# Reworking a nanobody's interface with a ParE toxin

The target was the ParE toxin of the parDE type II toxin-antitoxin system from Rubritalea.

Target sequence: MADYKLSLLAEEDLISIYAYTYETWGIEQLDTYKGYLTKALEEITADPFGIGSKSRDDLAEGCRTYRVQHHYYVYRVKNSTVETARVLHEYMDFHLQTKESYFPI

The starting binder was a nanobody (VHH) of 113 residues.

Starting sequence: DVQLQASGGGSVQAGGSLRLSCVASQNLSPFFLMGWYRQVPGSQRERVALIVVRTIDYAGSVEGRFTISRDNAKNSIYLQMNNLKPEDSAVYYCRARRGRDYWGQGTQVTVSS

The predicted pose of the binder on its target:
């Protein structure tokens, strides 16, 4: 079973998603969406190259994306660890929002 | 608009305890996101402990040692820090969010070995 790390930016991305979801739709939708995001991270960690994972070497070497509803985990695997750089909304410019330096150390 | 005043920092030996306080200029009852971040010079601010609606998230490095709480009657949030380690040395900032983020000025915590 792989391990995982979230970058500081990815942590803040999640917090912003939670805040926006609660502010817009309330606690029930927050709980539901948080569940989707948590389950997706577990799925990525269990099988980082499985169904639903898409290669995105154009963003950064070894980079992959995994869609969760209206967001994407942007991650790579290094030393058997899933390193998540960002959690981006589907309408964001992934090239502007993703840099090699964003991956956790 | 909303002002947050952090206090309670200081110098302590490793293994010691400190209690940080953050007092808001307005009622905190409507705020659903509040907590503590810390920053060492040259690094990004990192989450320490955060209340998000009805859940509490701690950084792994402080698990079991730090406890966040809130007292709406006093418009305050607190961070009880036990078993302090030198790597906990930082400026600690409180955060509260309702539509936008509000940040306190910070309070210095220094843990000597």
């Amino acid at each position: 079973m792989a391990d995982y790390k979230l970058s500081l930016l990815a942590e803040e991305d999640l917090i912003s998603i939670y805040a926006y979801t609660y502010e817009t739709w309330g606690i029930e939708q927050l709980d539901t969406y948080k569940g989707y995001l948590t389950k997706a991270l577990e799925e990525i960690t269990a099988d980082p190259f499985g169904i639903g994972s898409k290669s995105r070497d154009d963003l950064a070497e070894g980079c992959r994306t995994y869609r969760v509803q209206h967001h994407y985990y942007v991650y790579r695997v290094k030393n058997s660890t899933v390193e998540t750089a960002r959690v981006l909304h589907e309408y964001m410019d992934f090239h502007l929002q993703t840099k090699e330096s964003y991956f956790p150390i | 608009d909303v002002q947050l005043q952090a206090s309670g920092g200081g110098s302590v030996q490793a293994g010691g305890s400190l209690r940080l306080s953050c007092v808001a200029s307005q009622n905190l009852s409507p705020f659903f996101l509040m907590g503590w971040y810390r920053q060492v010079p040259g690094s990004q601010r990192e989450r320490v402990a955060l209340i998000v609606v009805r859940t509490i998230d701690y950084a792994g490095s402080v698990e079991g040692r730090f406890t966040i709480s809130r007292d709406n009657a006093k418009n305050s949030i607190y961070l009880q820090m036990n078993n302090l380690k030198p790597e906990d040395s930082a400026v600690y900032y409180c955060r509260a969010r309702r539509g936008r983020d509000y940040w306190g000025q910070g309070t210095q915590v220094t843990v000597s070995s």

The site was a helical surface where the target's I15, Y18, A19, Y22, I27 and L30 offered hydrophobic and aromatic contacts, bordered by the charged E11, E12, E23, D31 and K34. Residues are numbered sequentially along each chain, not by an antibody scheme. All structures and effects described here are predictions from a structural model, unverified by experiment.

Each variant was compared with the parent sequence, meaning the best design up to that point. A variant's edits were carried forward only if it became the new parent.

## 1. R54W

Introducing R54W was predicted to lower binding sharply. In the binder's CDR2, R54 had rested against the target's I27 and formed a salt bridge with D31. Tryptophan cannot supply that charge pairing, which may explain why the variant could not be placed reliably on the target.

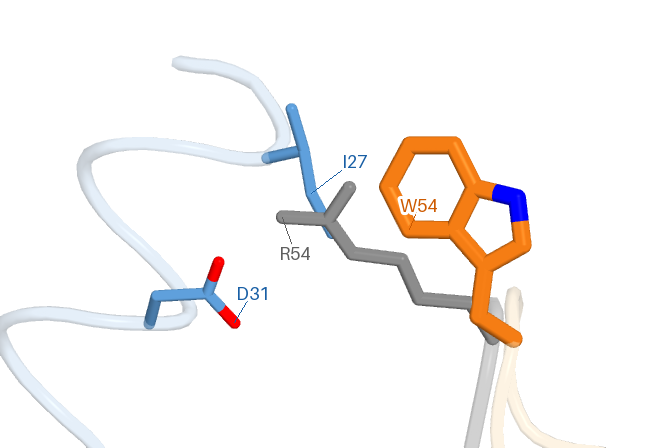
R54W beside the target's I27 and D31, with the old side chain in gray, the new one in orange and target residues in blue. The close-ups each come from a single predicted structure, whose polar contacts are dashed; the text counts only contacts that most of the models share.

## 2. T55I

The predicted outcome of T55I was a large loss of binding. T55, also in CDR2, had hydrogen-bonded to the target's K34. Isoleucine keeps threonine's branched shape but lacks its hydroxyl, and the binding geometry became uncertain. The starting design may have depended on that polar contact.

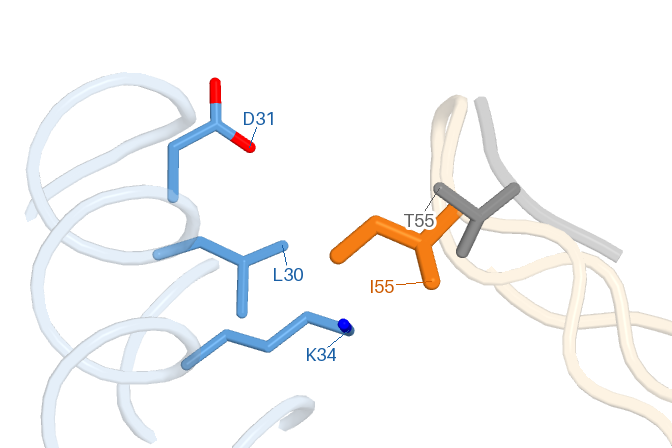
T55I with the target's L30, D31 and K34.

## 3. R54W and T55I

The modelled affinity of the R54W and T55I variant came out far behind the parent sequence. Together, the edits removed the side chains that paired with the target's D31 and K34. No dependable complex emerged, so neither edit rescued the other in this setting.

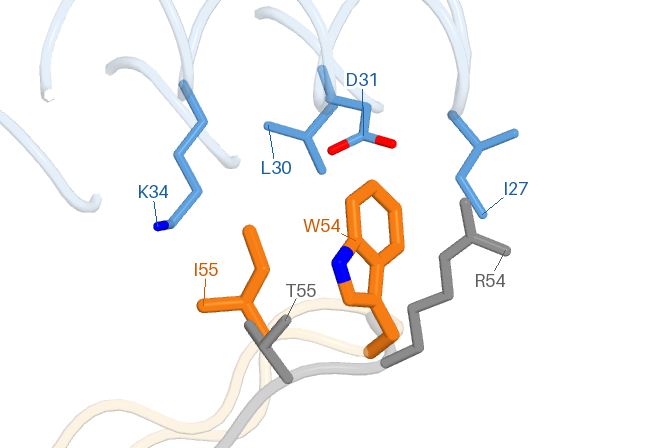
R54W and T55I with the target's I27, L30, D31 and K34.

## 4. R97S

R97S was expected to weaken binding. In CDR3, R97 had lain against the target's A19. Serine is much shorter and uncharged, so it may have given up both that contact and an attraction to the acidic surface nearby, though the variant's placement was too uncertain to tell.

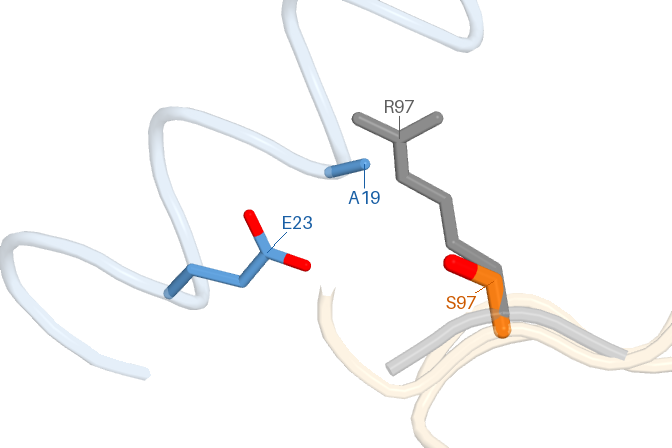
R97S, laid onto the parent's pose, near the target's A19 and E23.

## 5. T55L

Introducing T55L lowered predicted binding steeply. Like isoleucine, leucine could not keep threonine's hydrogen bond to the target's K34, and the model again found no convincing arrangement. The matching results suggested that the starting design needed the hydroxyl, whichever way its replacement branched.

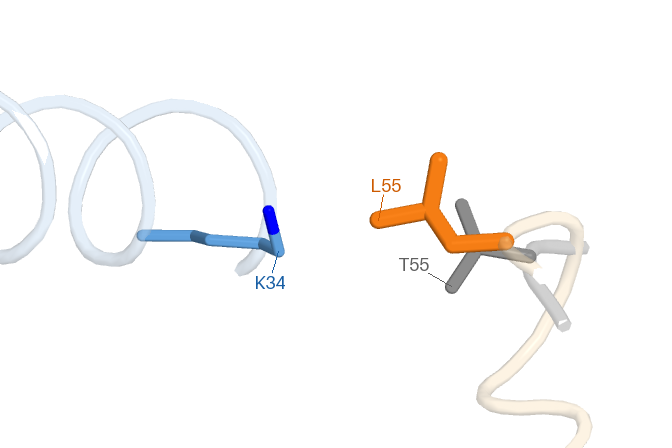
T55L beside the target's K34.

## 6. D57F and G99R

The computed outcome of D57F with G99R was a gain in binding, and this variant became the parent sequence. In CDR2, D57 had only grazed the target's K34, whereas F57 nestled against L14, I15 and Y18. In CDR3, G99 had made a backbone hydrogen bond to the target's E23, while R99 held no lasting contact.

The wider interface shifted too. The binder's R47 gained a salt bridge to E12 and contact with I15, and its T55 met Y18. Framework residues Y37 and Q44 lost their contacts with the target's E12 and L8, respectively. Covering a hydrophobic patch with phenylalanine was a plausible source of the gain, but the edits were not tested apart.

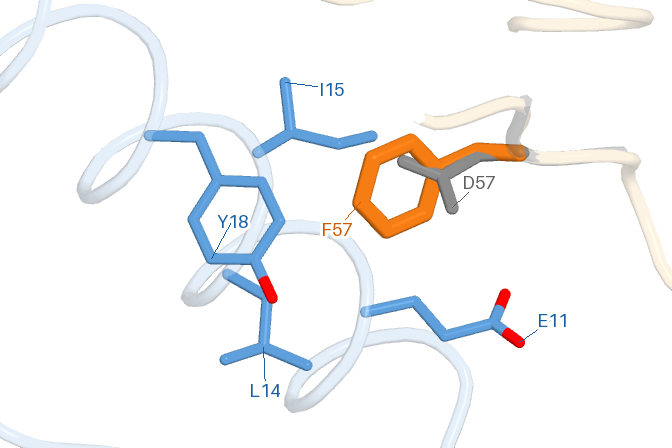
D57F, with the old binder laid onto the new pose, beside the target's E11, L14, I15 and Y18.

## 7. L50A and R98G

The predicted affinity of the L50A and R98G variant fell far behind the parent sequence. L50 in CDR2 had leaned on the target's I15, and R98 in CDR3 had brushed E23. The variant had no trustworthy placement. Alanine may have left a gap over I15, or glycine may have loosened the loop, and the effects could not be separated.

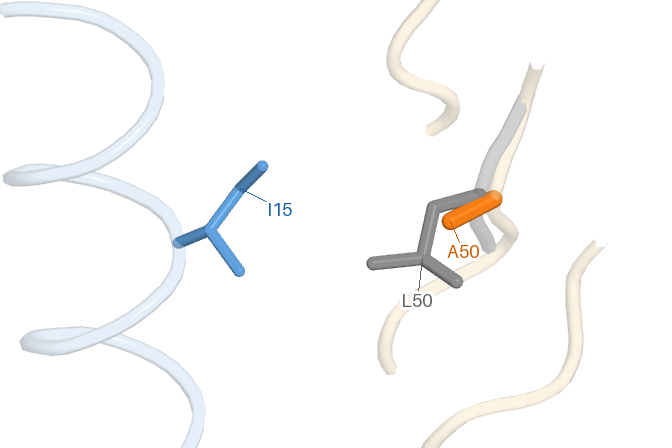
L50A, laid onto the parent's pose, next to the target's I15.

## 8. V53W and R97Y

V53W with R97Y was expected to weaken binding greatly. V53 in CDR2 had fitted against the target's Y22 and L30, and in this parent R97 formed a salt bridge with E23. The model could not settle on a complex. Crowding by tryptophan and the loss of arginine's charge were both possible causes.

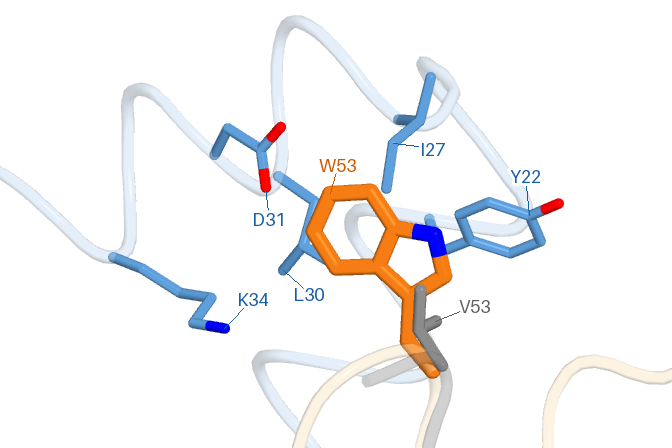
V53W, laid onto the parent's pose, among the target's Y22, I27, L30, D31 and K34.

## 9. R54W

Introducing R54W into the parent carrying F57 and R99 was predicted to lower binding. This time the complex stayed well defined. W54 kept arginine's contact with the target's I27, but gave up the salt bridge to D31 without finding a new partner, which probably made it a poor exchange.

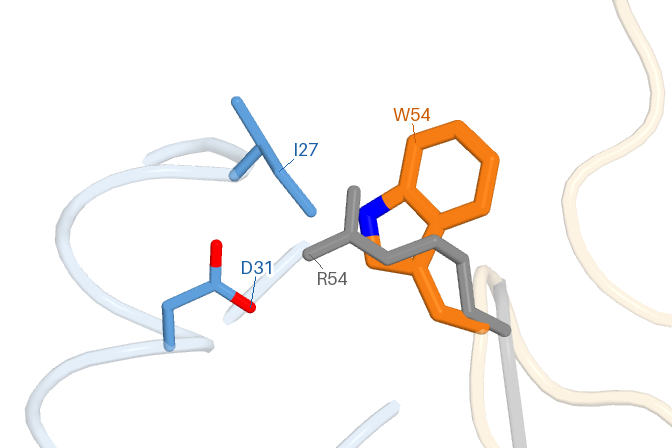
R54W with the target's I27 and D31.

## 10. R99P

The modelled outcome of R99P was a loss of binding. R99 had no persistent partner on the target, and P99 only skimmed E23, so the contacts did not explain the result. Proline may have constrained CDR3 unfavorably, or the positive charge may have been useful near an acidic surface.

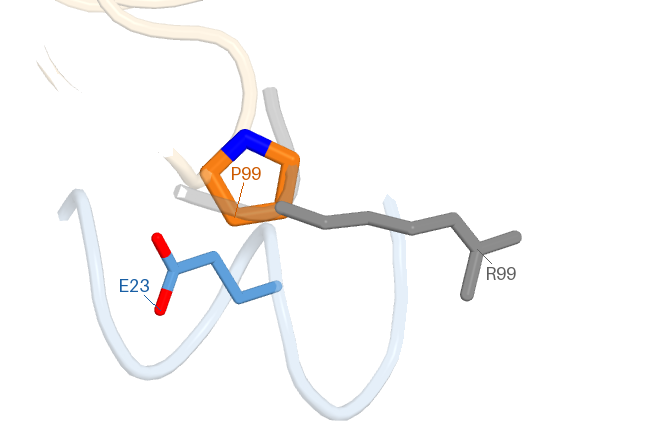
R99P near the target's E23.

## 11. T55I

The predicted affinity of the T55I variant came out ahead, and it became the parent sequence. T55 had touched the target's Y18 and hydrogen-bonded to K34. I55 gave up that bond but fitted against Y18, L30 and K34, whose long side chain offers a nonpolar surface of its own.

The same edit had fared badly in the starting design. With F57 and R99 present, position 55 already lay against Y18, where added hydrophobic contact could apparently outweigh the hydrogen bond.

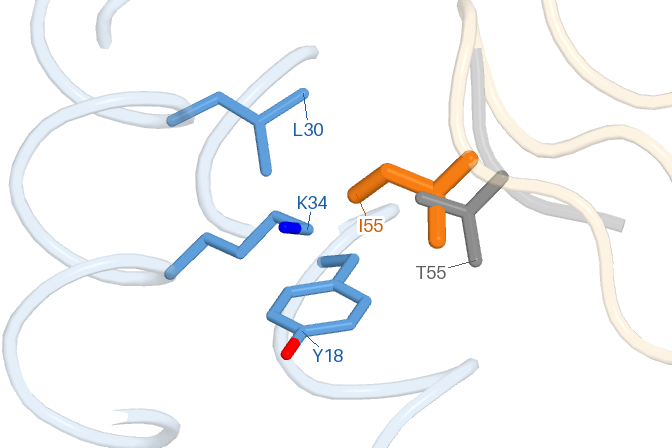
T55I among the target's Y18, L30 and K34.

## 12. F57Y

F57Y was expected to weaken binding substantially. Y57 retained phenylalanine's contacts with the target's I15 and Y18 but lost L14, and the binder's R97 lost its salt bridge to E23. Tyrosine adds only a hydroxyl, which suggested that this hydrophobic patch had little room for a polar group at the ring's tip.

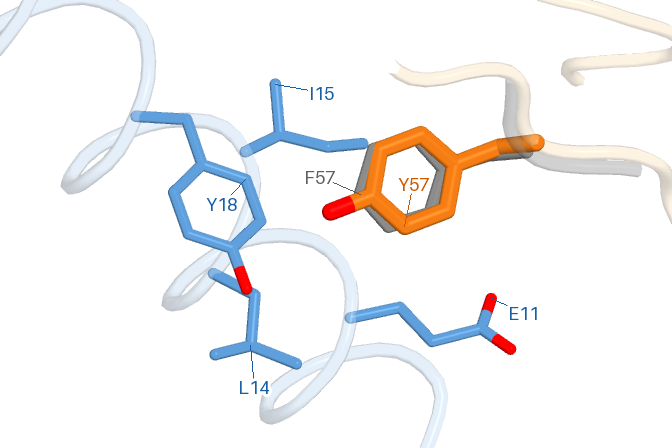
F57Y with the target's E11, L14, I15 and Y18.

## 13. F32S and F57S

Introducing F32S and F57S was predicted to lower binding markedly. In CDR1, F32 had covered the target's A19, Y22 and E23. S32 kept the latter two and hydrogen-bonded to E23, but lost A19. S57 made only glancing contact with I15, where F57 had spanned L14, I15 and Y18.

Elsewhere, the binder's I55 lost touch with L30, and its R99 gained a backbone hydrogen bond to E23. The new hydrogen bonds apparently could not make up for the missing aromatic surface, though each edit's share was unknown.

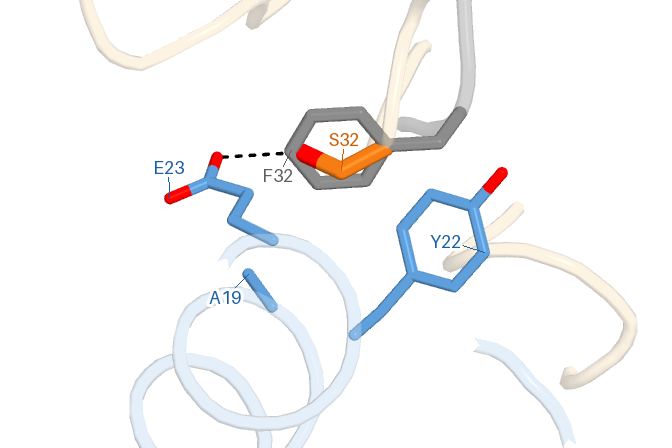
F32S beside the target's A19, Y22 and E23.

## 14. F57H

The computed outcome of F57H was a large loss of binding. With histidine replacing the ring that had met the target's L14, I15 and Y18, the binder's position became uncertain. Histidine is aromatic but smaller and more polar, so, as with tyrosine, a ring alone seemed insufficient here.

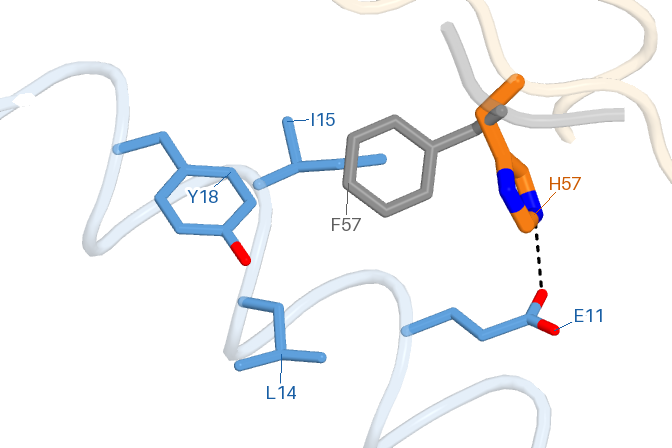
F57H with the target's E11, L14, I15 and Y18.

## 15. I55Y

The modelled affinity of the I55Y variant came out about even with the parent sequence, which kept I55. Y55 preserved the contacts with the target's Y18, L30 and K34 and added a hydrogen bond to D31. The binder's V53 gained contact with I27, but its V52 lost I15 and its F57 lost L14. These gains and losses may have cancelled.

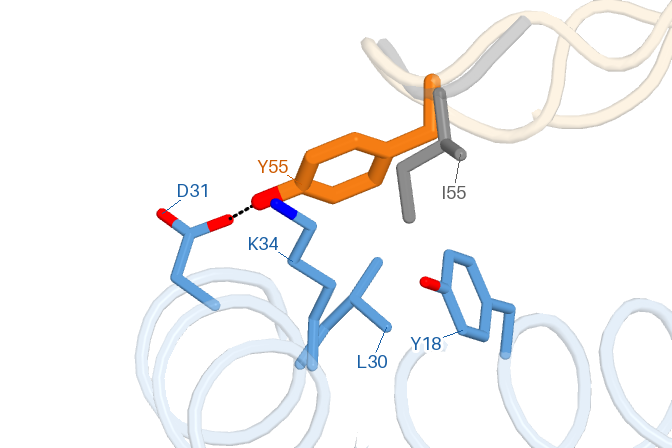
I55Y among the target's Y18, L30, D31 and K34.

## 16. R54W

R54W, now made alongside I55, was expected to improve binding, and the variant became the parent sequence. R54 had touched the target's I27 and paired with D31, whereas W54 lay across L30, D31 and K34. The binder's V53 picked up contact with I27, while its V52 lost I15.

This parent differed from that of variant 9 only by T55I. With isoleucine next door, and F57 and R99 in place, the indole ring apparently found a broad enough surface to repay the lost salt bridge.

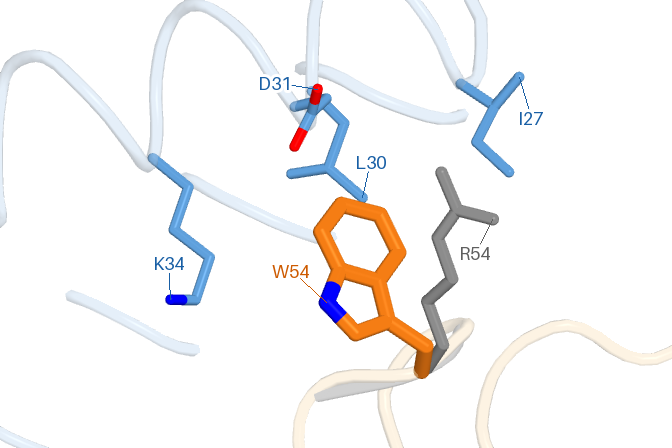
R54W with the target's I27, L30, D31 and K34.

## 17. R97L

Introducing R97L was predicted to lower binding sharply. R97 made only slight contact with the target's E23 in this parent, yet the leucine variant could not be positioned reliably. That contact alone did not explain so large an effect. Every replacement tried here removed a positive charge, so attraction to the acidic target may have mattered.

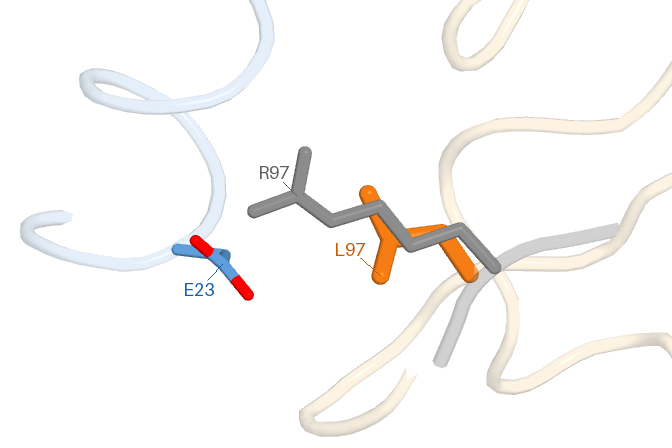
R97L near the target's E23.

## 18. F32Y and F57H

The predicted outcome of F32Y with F57H was a severe loss of binding. F32 had rested on the target's A19, Y22 and E23, and F57 on L14, I15 and Y18. With both rings made more polar, no credible complex remained. F57H had already been damaging alone, so this variant revealed little about tyrosine at position 32.

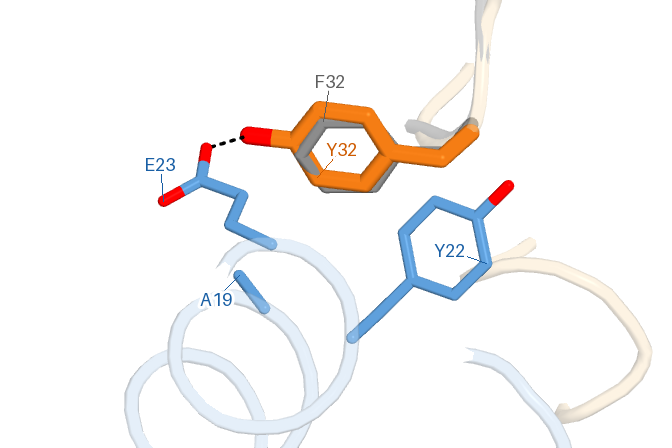
F32Y beside the target's A19, Y22 and E23.

## 19. I55F

The computed affinity of the I55F variant came out far behind the parent sequence. I55 had fitted against the target's Y18, L30 and K34, while the phenylalanine variant had no well-defined placement. Bulk alone was an unlikely cause, since tyrosine had been tolerated next to R54. Phenylalanine may have crowded the neighboring W54, or missed the hydrogen bond to D31 that tyrosine could make.

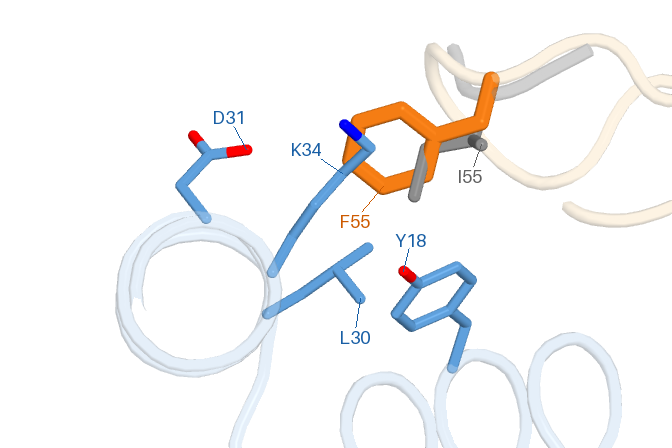
I55F with the target's Y18, L30, D31 and K34.

## The final design and what the target favors

The best design was variant 16, carrying R54W, T55I, D57F and G99R. It was predicted to bind far better than the starting nanobody, and its interface was modelled with confidence.

Final sequence: DVQLQASGGGSVQAGGSLRLSCVASQNLSPFFLMGWYRQVPGSQRERVALIVVWIIFYAGSVEGRFTISRDNAKNSIYLQMNNLKPEDSAVYYCRARRRRDYWGQGTQVTVSS

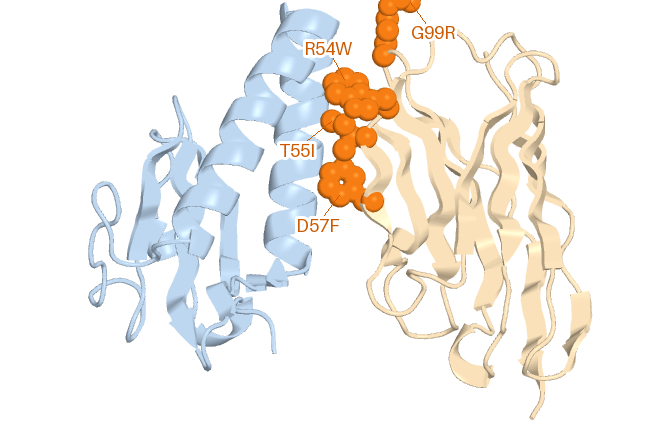
The whole final complex, with the target in pale blue, the binder in pale orange and the side chains that differ from the start as orange spheres.

The predictions favored a largely hydrophobic CDR2 spread across the target's helices. The binder's F57 covered L14, I15 and Y18, and every more polar replacement fared badly. I55 suited the surface of Y18, L30 and K34, with W54 beside it over L30, D31 and K34. Order mattered, because I55 helped only after F57 and R99 were present, and W54 only after I55 had joined them.

Around this core, the binder's aliphatic L50, V52 and V53 met the target's I15, Y18 and the Y22, I27 and L30 patch, respectively. F32 supplied an aromatic ring against A19, Y22 and E23, and framework R47 supplied a positive charge for E11 and E12. These residues were never edited alone, so their exact requirements remained open.

The predictions also favored keeping arginine at binder positions 97 and 99, despite their weak or unsteady contacts. They argued against polar side chains at 57, phenylalanine at 55 next to W54, and giving up the polar contacts with the target's D31 and K34 before the surrounding hydrophobic contacts were in place.